# Side-chain replacements in a minibinder against an Azorhizobium DUF6165 protein

Target, a DUF6165 family protein from Azorhizobium: MTDHDKTPVQSHSGPAATPAPLEVSIPISLGELLDKVSILEIKSERITQPERLVNVHHELALLNAARDATLGPLSAEIASLAQQLKAVNERIWDAEEVVHGEDHATLSDAAFLRQARIAFEQNDSRARLKRKINDLTGSAVVEEKSYPNFGEEG

Starting minibinder, 84 residues: SDSDLTEEEREALNKKIMKEVKKLIGEGNYREAIKKLFDLLEDNPNNKELAKKVREILIDLLSIPIRGPTGQAMEDLAKILASV

Modelled complex:
């Protein structure tokens, strides 16, 4: 696995001798941003390999900076929804660990089904929470299915 | 599922449901596809071959939102679905 190139601690305002990294900025909804942040927080708490943690912490810092630059303090209602969103993603992570684990083949069908239902039902809650955050903040960005969407409310 | 079905009726029903699952996945209706896969697994406790296929599809469908880059599991899923 190729190491991340570390960005030097240098100003980009210097002469044009050093090319900037190629990055693209795109608009995303607040619900999507908070969802990504919550998943990175879970990764930072659960992953033990130091090389992977460096990458997780770097991305988390970038997204936290983007959130802070876009918003002042979150309203109490949005902060509560963000906490609920993290809790939902923790339940999905735990269920996914069971169904994807190296020992998943030894799982009885009943045990597999119990965990798969948890992941399914909590993904429904995840989508609902993201939608509510977006509705409360008036997001004009509507993401069409970049991955399976379980929580189609109609 | 109906516990009164013969083995042949059960197999025919399972094939029909799997066809519906493939259609639902192709339409992007993953919620209904997953619900049908849960029923297949629950209703066929002694069919190891079906359970293996159903569990593989479920693992792919359920993993996409949380674990990694979007799109890769869709390609893996298309491969699995072609094999059923």
């Amino acid at each position: 696995m190729t190491d991340h190139d570390k960005t030097p601690v240098q100003s980009h305002s210097g002469p044009a001798a050093t090319p900037a990294p190629l990055e693209v900025s795109i608009p995303i909804s607040l619900g999507e941003l908070l969802d990504k942040v919550s998943i990175l927080e879970i990764k930072s708490e659960r992953i033990t390999q130091p090389e992977r943690l460096v990458n997780v912490h770097h991305e988390l810092a970038l997204l936290n900076a983007a959130r802070d630059a876009t918003l002042g303090p979150l309203s109490a209602e949005i902060a509560s929804l963000a906490q609920q969103l993290k809790a939902v993603n923790e339940r999905i992570w735990d269920a996914e660990e069971v169904v994807h684990g190296e020992d998943h083949a030894t799982l009885s069908d009943a045990a597999f089904l119990r965990q798969a239902r948890i992941a399914f039902e909590q993904n429904d809650s995840r989508a609902r929470l993201k939608r509510k955050i977006n509705d409360l903040t008036g997001s004009a960005v509507v993401e069409e299915k970049s991955y399976p969407n379980f929580g189609e409310e109609g | 599922s109906d516990s009164d079905l013969t083995e042949e009726e059960r197999e025919a029903l399972n094939k029909k449901i799997m066809k519906e699952v493939k259609k639902l996945i192709g339409e992007g209706n993953y919620r209904e596809a997953i619900k049908k896969l849960f029923d297949l697994l629950e209703d066929n406790p002694n069919n190891k071959e079906l359970a293996k296929k159903v569990r593989e599809i479920l693992i792919d469908l359920l993993s996409i939102p949380i674990r990694g880059p979007t799109g890769q599991a869709m390609e893996d899923l298309a491969k699995i679905l072609a094999s059923v």

The site centres on a target helix bearing hydrophobic F112, L113, A116 and F120, edged by charged D109, R117 and D124. Target I92, E96 and H100 and the loop around Y147 complete it. The binder approaches with helix 2 (including positions 30–42) and helix 3 (including 51–67).

All structures and binding changes here are computed predictions, not observations. Each variant makes replacements in the template, the best binder so far, and is compared with it. Replacements carry forward only where stated.

## R31K+L41V

Binder R31 touches target F120 and F150 and pairs with D124; binder L41 meets target D109, F112 and L113. Is predicted binding tightened or loosened?

Result: Loosened, and the binder sits differently. K31 keeps the salt bridge but loses the aromatic contacts and nears positive target R128, while V41 reaches only target L113. Reduced packing may be responsible.

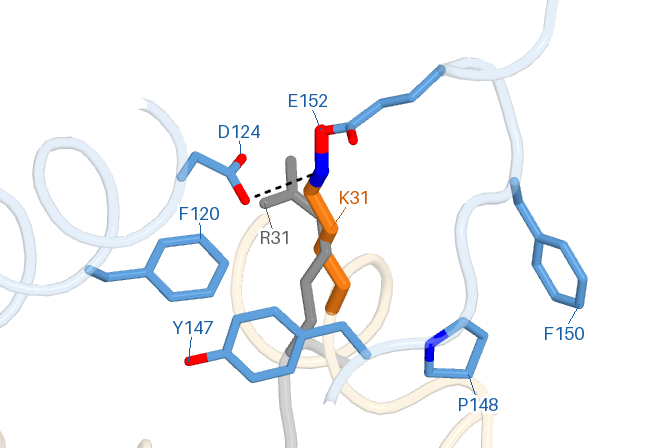
R31K near target F120, D124 and F150, with the old side chain gray, the new orange and target residues blue. These views use one predicted model apiece and draw its polar contacts as dashes; the text goes by what most predictions agree on, which may be fewer bonds.

## R55M+S63Q+I66L

Binder R55 hydrogen-bonds to the target backbone at H104 and L107, pairs with D109 and rests on F112. Binder S63 grazes target E96 and H100, and I66 nestles against target I39, N89, I92 and E96. Is predicted binding up, down or flat?

Result: Far down, with no reliable placement. Methionine cannot make arginine's polar bonds, which plausibly contributes.

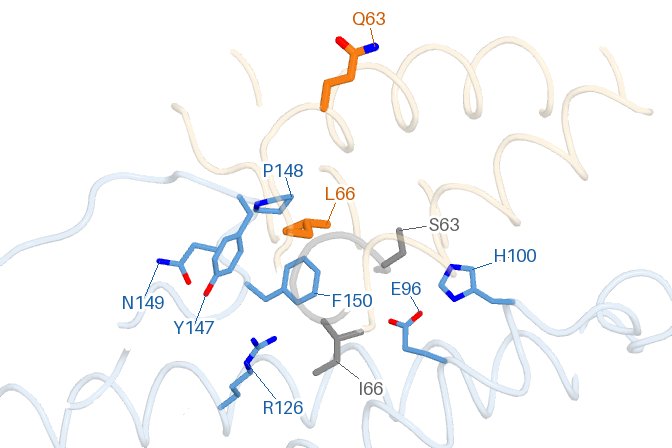
I66L and S63Q, laid onto the template's pose, near target E96, H100 and R126.

## L41E+I66V

Binder L41 lies beside target D109, F112 and L113, and I66 fills the patch around target I92. Are these replacements likely to harm binding?

Result: Yes, severe harm is predicted. The pose shifts, E41 puts negative charge beside target D109, and the shorter V66 only skims its patch. Repulsion and lost packing may both matter.

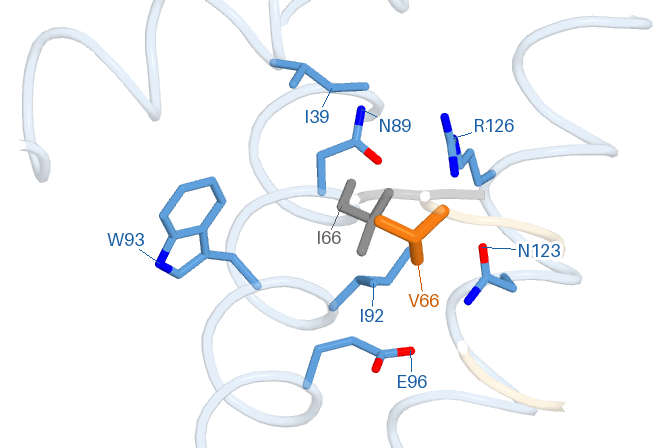
I66V near target I92, E96, N123 and R126.

## Y30F+F38V+E42K

Binder Y30 touches target P148, F38 spans target L113, A116, R117 and F120, and E42 meets target L113 and pairs with R117. What happens to binding?

Result: It is predicted to fall sharply. In a shifted pose, V38 reaches only target L113, F30 and K42 make no lasting contact, and binder R31 and K35 leave target F120. Valine is probably too small to stand in for the ring.

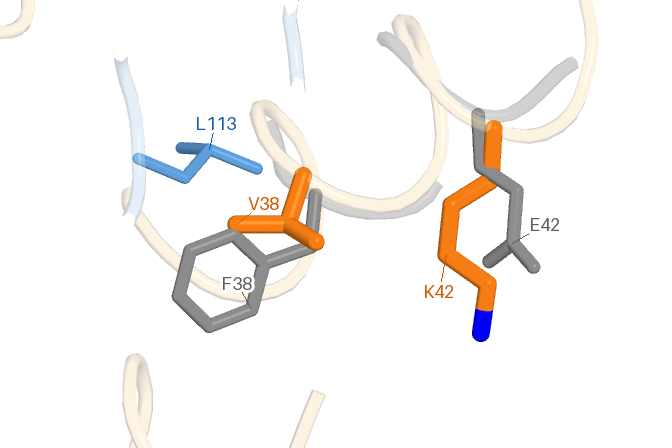
F38V and E42K near target L113, with the template laid onto the variant's pose.

## R55V+I59V+S63D

Binder R55 bonds to target H104, L107 and D109. Binder I59 touches target F112 and H100, also hydrogen-bonding to the latter through its backbone, and S63 brushes target E96 and H100. Is this variant predicted to bind more strongly?

Result: No, far more weakly, with no trustworthy pose. V55 cannot supply arginine's bonds, and D63 might repel target E96.

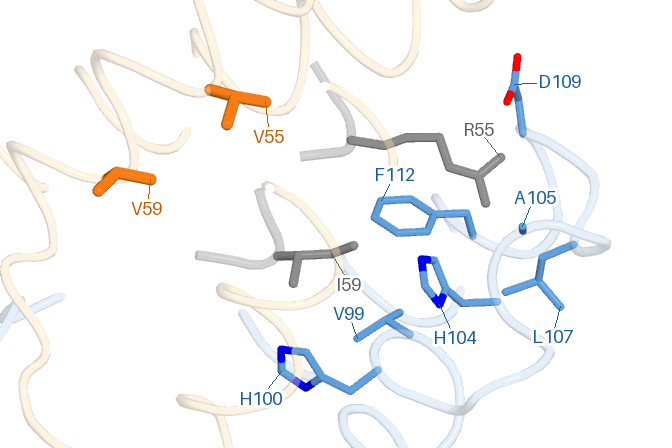
R55V and I59V, laid onto the template's pose, near target H100, D109 and F112.

## R31V+A51S+S63T

Binder R31 pairs with target D124, A51 grazes target D109, and S63 grazes target H100. Compared with the template, does predicted binding improve?

Result: No, it is on a par. V31 loses the salt bridge but touches target F120, P148, F150 and E153. S51 and T63 hydrogen-bond to target D109 and H100, respectively. Either the bridge matters little or these gains offset it.

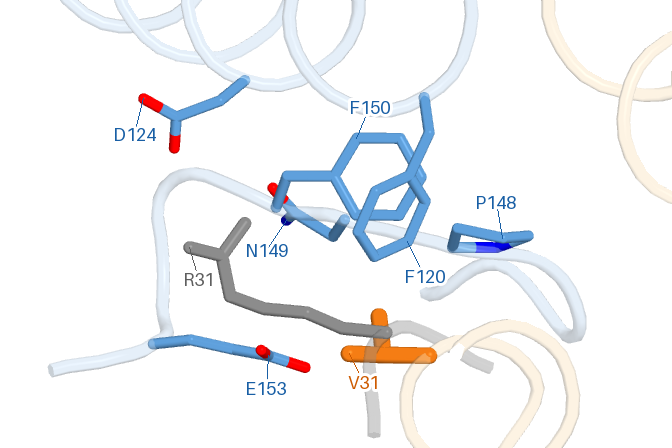
R31V near target F120, D124 and F150.

## R55K+I59K

Binder R55 bonds to target H104, L107 and D109, while I59 lies against target H100 and F112. Is modelled binding tightened or loosened?

Result: Seemingly neither. K55 retains the bonds to target D109 and L107, and K59 lies along target V99, H100 and H104. A long, positive side chain appears to preserve what position 55 contributes.

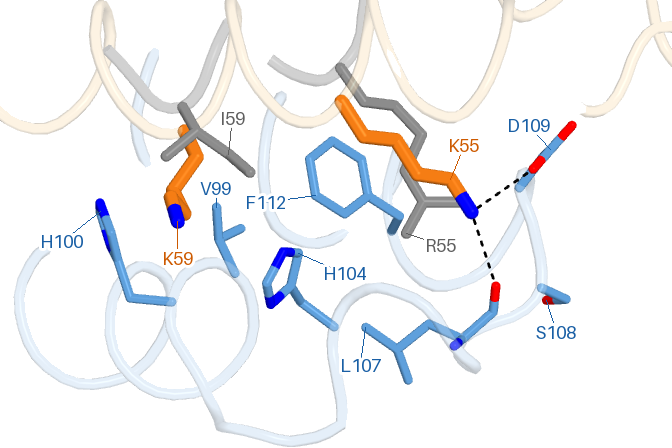
R55K and I59K near target H100, L107, D109 and F112.

## I59P+M74L

Binder I59 contacts target H100 and F112; M74, in binder helix 4, has no regular target partner. Is predicted binding up, down or flat?

Result: Down by a wide margin. The binder sits differently, and neither new residue holds a contact. Proline lacks the backbone hydrogen that helices use, so it probably distorts helix 3.

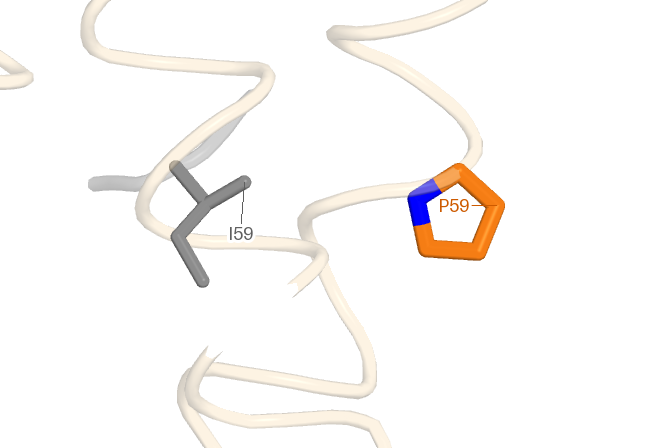
I59P, with the template laid onto the variant's pose.

## Y30M+F38E+M74L

Binder Y30 meets target P148, F38 covers the target's central hydrophobic patch, and M74 makes no lasting contact. Is harm to binding likely?

Result: Yes, a large loss is predicted. E38 pairs with target R117 but leaves A116 and F120. The pose shifts, and M30 meets target F120 while binder R31 and K35 lose it. A salt bridge seems a poor substitute for aromatic packing.

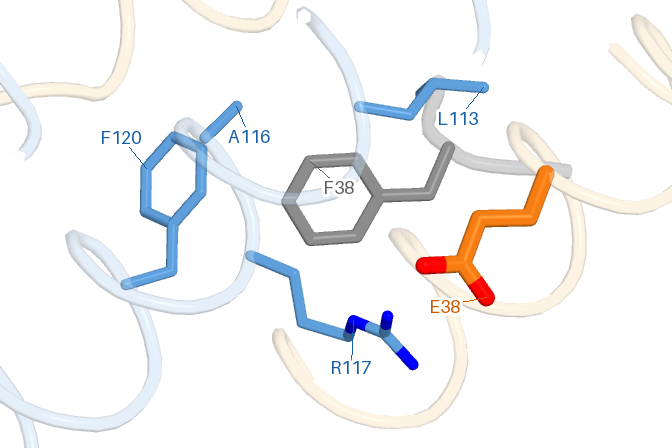
F38E near target L113, A116, R117 and F120.

## E56Q+I59A+P69E

Binder I59 touches target H100 and F112, whereas binder E56 and loop residue P69 have no consistent partners. What happens to binding?

Result: It is predicted to rise, and this variant becomes the template. A59 keeps only its backbone bond to target H100, and Q56 and E69 make no lasting contact. The contacts do not explain the gain.

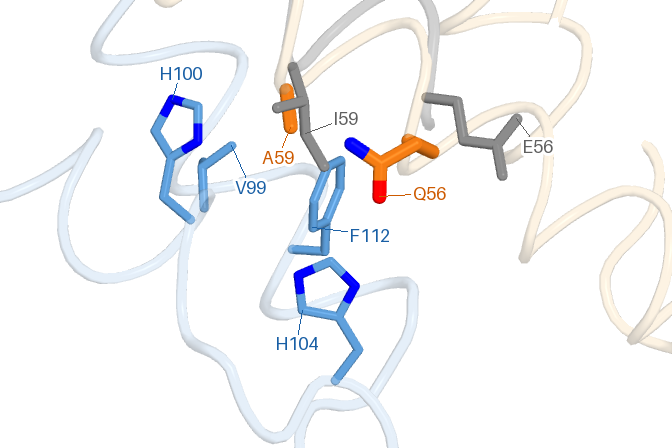
I59A and E56Q with target V99, H100, H104 and F112.

## R55M+S63V+I64V

Binder R55 bonds to target H104, L107 and D109; S63 and I64 touch target H100 and Y147, respectively. Is this variant expected to be a stronger binder?

Result: No, a far weaker one, with no dependable placement. Losing the positive charge at 55 is again a plausible cause, though it is not isolated.

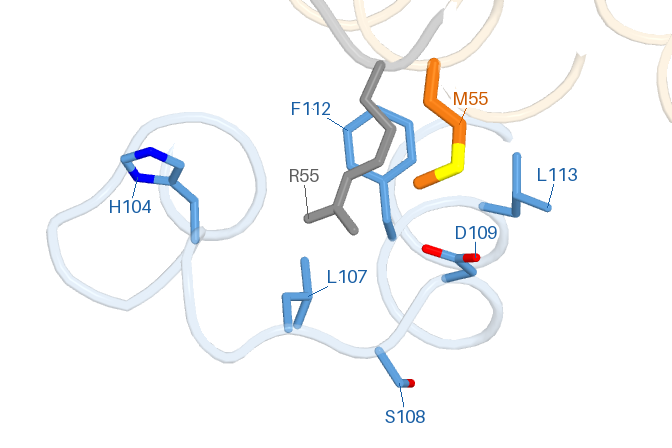
R55M with target H104, L107, D109 and F112.

## K35I+L58H

Binder K35 leans on target F120, and L58 on target F112. Does predicted binding improve on the template's?

Result: No, it declines steeply, and the pose is uncertain. Polar histidine may suit target F112 poorly, and isoleucine may lack lysine's reach.

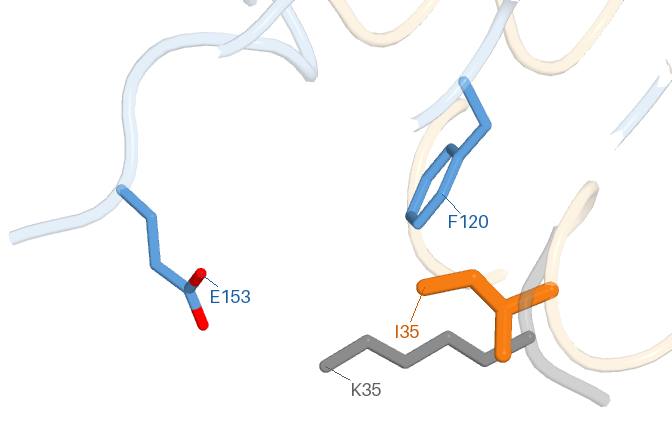
K35I, laid onto the template's pose, near target F120 and E153.

## K35G+R55F+S63A

Binder K35 touches target F120, R55 pairs with target D109, and S63 meets target H100. Is predicted binding tightened or loosened?

Result: Greatly loosened, without a convincing placement. Phenylalanine cannot replace arginine's polar bonds, and glycine may both remove packing and destabilize helix 2.

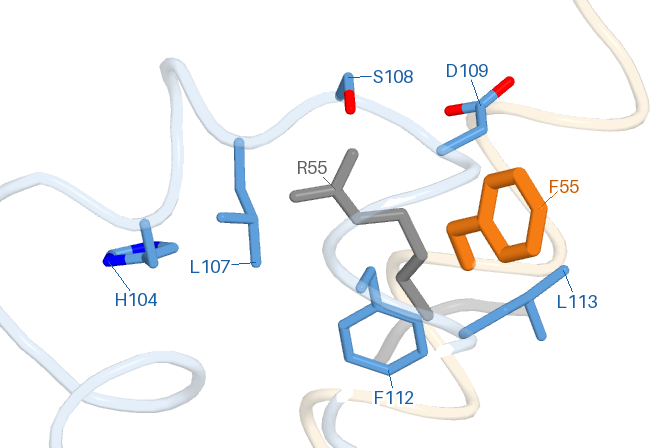
R55F with target H104, L107, D109 and F112.

## Y30F+S63L

Binder Y30 rests against target Y147 and P148, and S63 against target H100. Is computed binding up, down or flat?

Result: Flat. F30 keeps both contacts and adds target S146, while L63 still meets target H100. Neither original hydroxyl appears necessary.

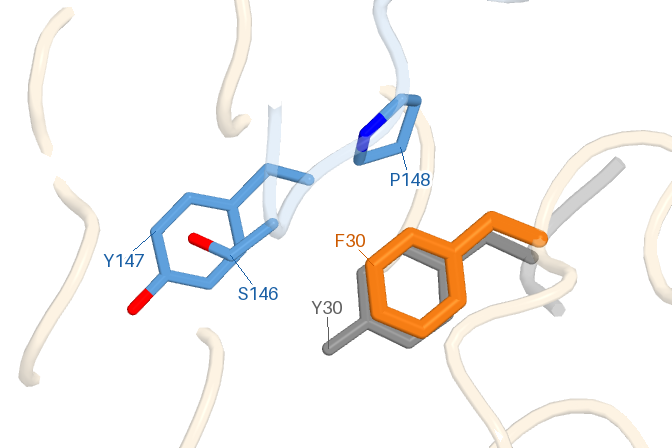
Y30F near target S146, Y147 and P148.

## L41Q+A59M

Binder L41 touches target D109, F112 and L113, and A59's backbone bonds to target H100. Are these replacements likely to harm binding?

Result: Yes, harm is predicted. M59 gains packing against target V99, H100, H104 and F112, but Q41 keeps only target L113, and binder R31 and I34 leave target F150. Losing leucine's fit may outweigh the added contacts.

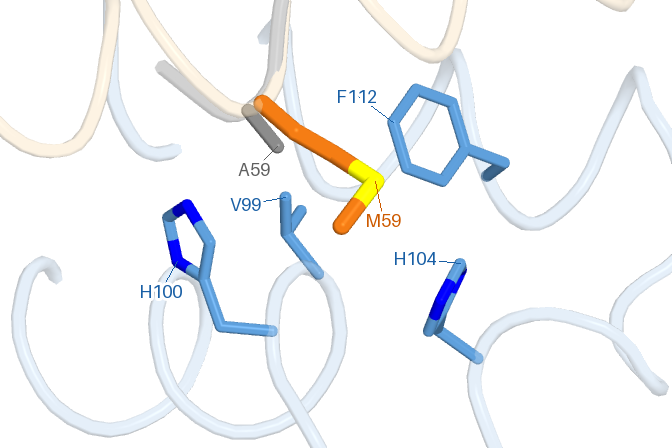
A59M near target V99, H100, H104 and F112.

## L58I+P65V

Binder L58 touches target F112; P65 touches target F150 and makes a backbone hydrogen bond to target R126. What happens to binding?

Result: It is predicted to rise greatly, and this variant becomes the template. I58 stays on target F112. V65 meets target Y147 and makes a backbone bond to target N123, while binder I66 takes over the R126 bond. The backbone hydrogen gained by removing proline may explain this, though neither replacement is tested alone.

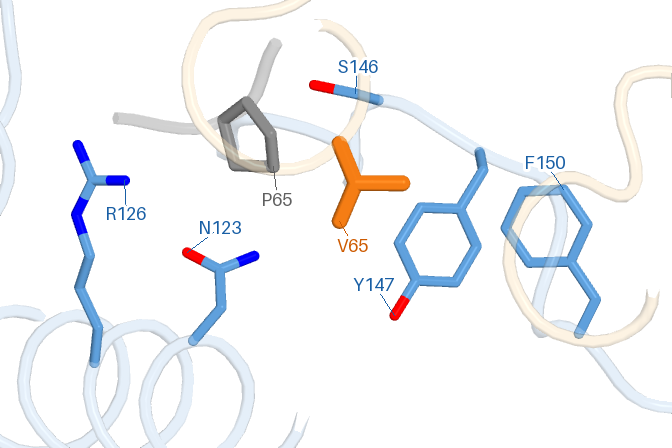
P65V near target N123, R126 and Y147.

## N29W+L41Y+E42W

Binder loop residue N29 grazes target P148, L41 touches target D109, F112 and L113, and E42 pairs with target R117. Is this variant predicted to bind more strongly?

Result: No, far more weakly. Y41 meets target A110 and L113, W42 meets target L113, R114 and R117, and W29 holds no contact. The added bulk probably drives the accompanying pose shift, in which binder I58 loses target F112 and binder I66 loses target I92 and E96.

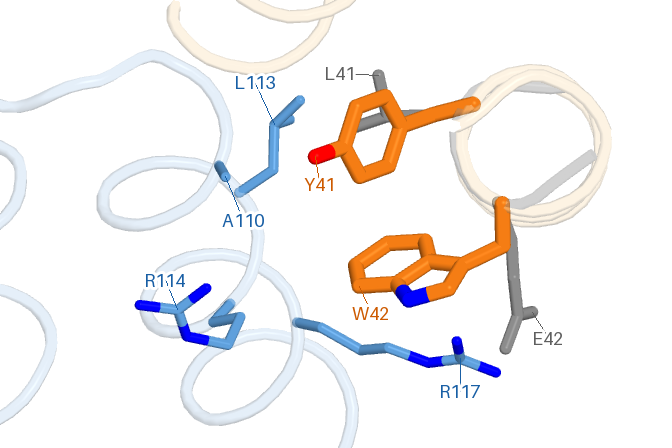
L41Y and E42W near target L113 and R117, with the template laid onto the variant's pose.

## E42R+A59K

Binder E42 touches target L113 and pairs with R117; A59 brushes target V99 and H100. Against the template, is predicted binding improved?

Result: No, it is about level. R42 keeps target L113 but faces like-charged R117, while K59 contacts target V99, H100 and F112. The salt bridge seems dispensable, or the new packing compensates.

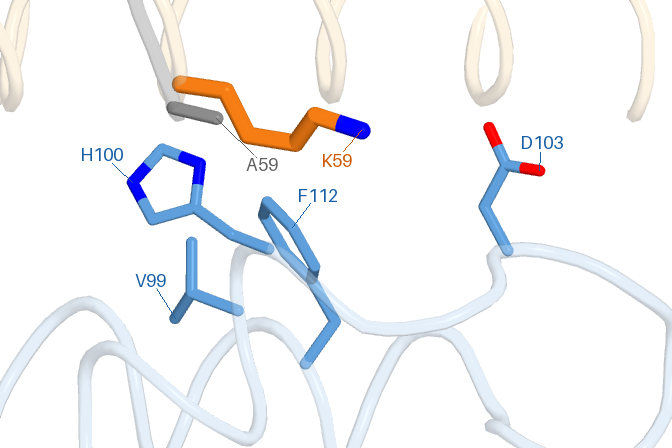
A59K near target V99, H100 and F112.

## N29K+R31K+I80V

Binder N29 skims target P148, R31 touches target F120 and Y147 and pairs with D124, and I80, in binder helix 4, has no regular partner. Is predicted binding tightened or loosened?

Result: Seemingly neither. K31 keeps target F120 and D124, K29 grazes target N149, and V80 stays unengaged. This tolerance suggests that L41V drives the loss in R31K+L41V, although the templates differ.

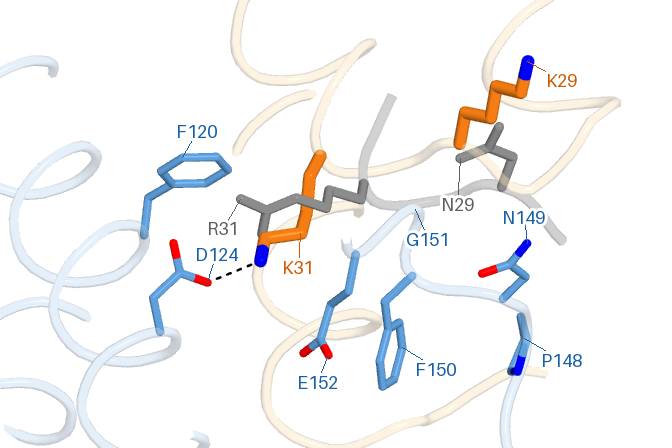
R31K and N29K near target F120, D124 and N149.

## The resulting design

The best design carries E56Q+L58I+I59A+P65V+P69E and is predicted to bind far better than the start, with a confidently modelled interface.

Final sequence: SDSDLTEEEREALNKKIMKEVKKLIGEGNYREAIKKLFDLLEDNPNNKELAKKVRQIIADLLSIVIRGETGQAMEDLAKILASV

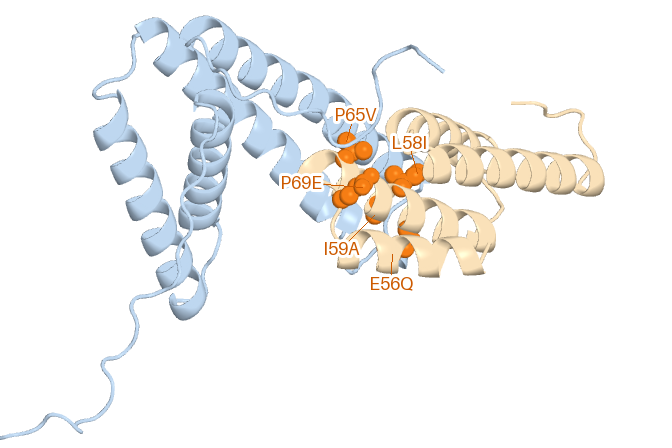
The final complex, with the target pale blue, the binder pale orange and side chains differing from the start as orange spheres.

## What this target wants

The predictions favor a hydrophobic binder face over target F112, L113, A116 and F120: an aromatic ring at 38, leucine at 41, and aliphatic side chains at 34, 58 and 62, with K35 alongside. They also favor binder I66 against target I92, and V65, introduced together with I58, bonding through its backbone to target N123.

At binder position 55, they favor arginine or lysine to reach target D109 and the nearby backbone, although every uncharged replacement there comes with a change at 63. Binder positions 30, 31, 59 and 63 each accept more than one side chain.

Since replacements come in groups, the cautions are inferences: avoid small or charged residues at 38; smaller, polar or bulky ones at 41; uncharged ones at 55; histidine at 58; proline at 59; and shorter side chains at 35 or 66.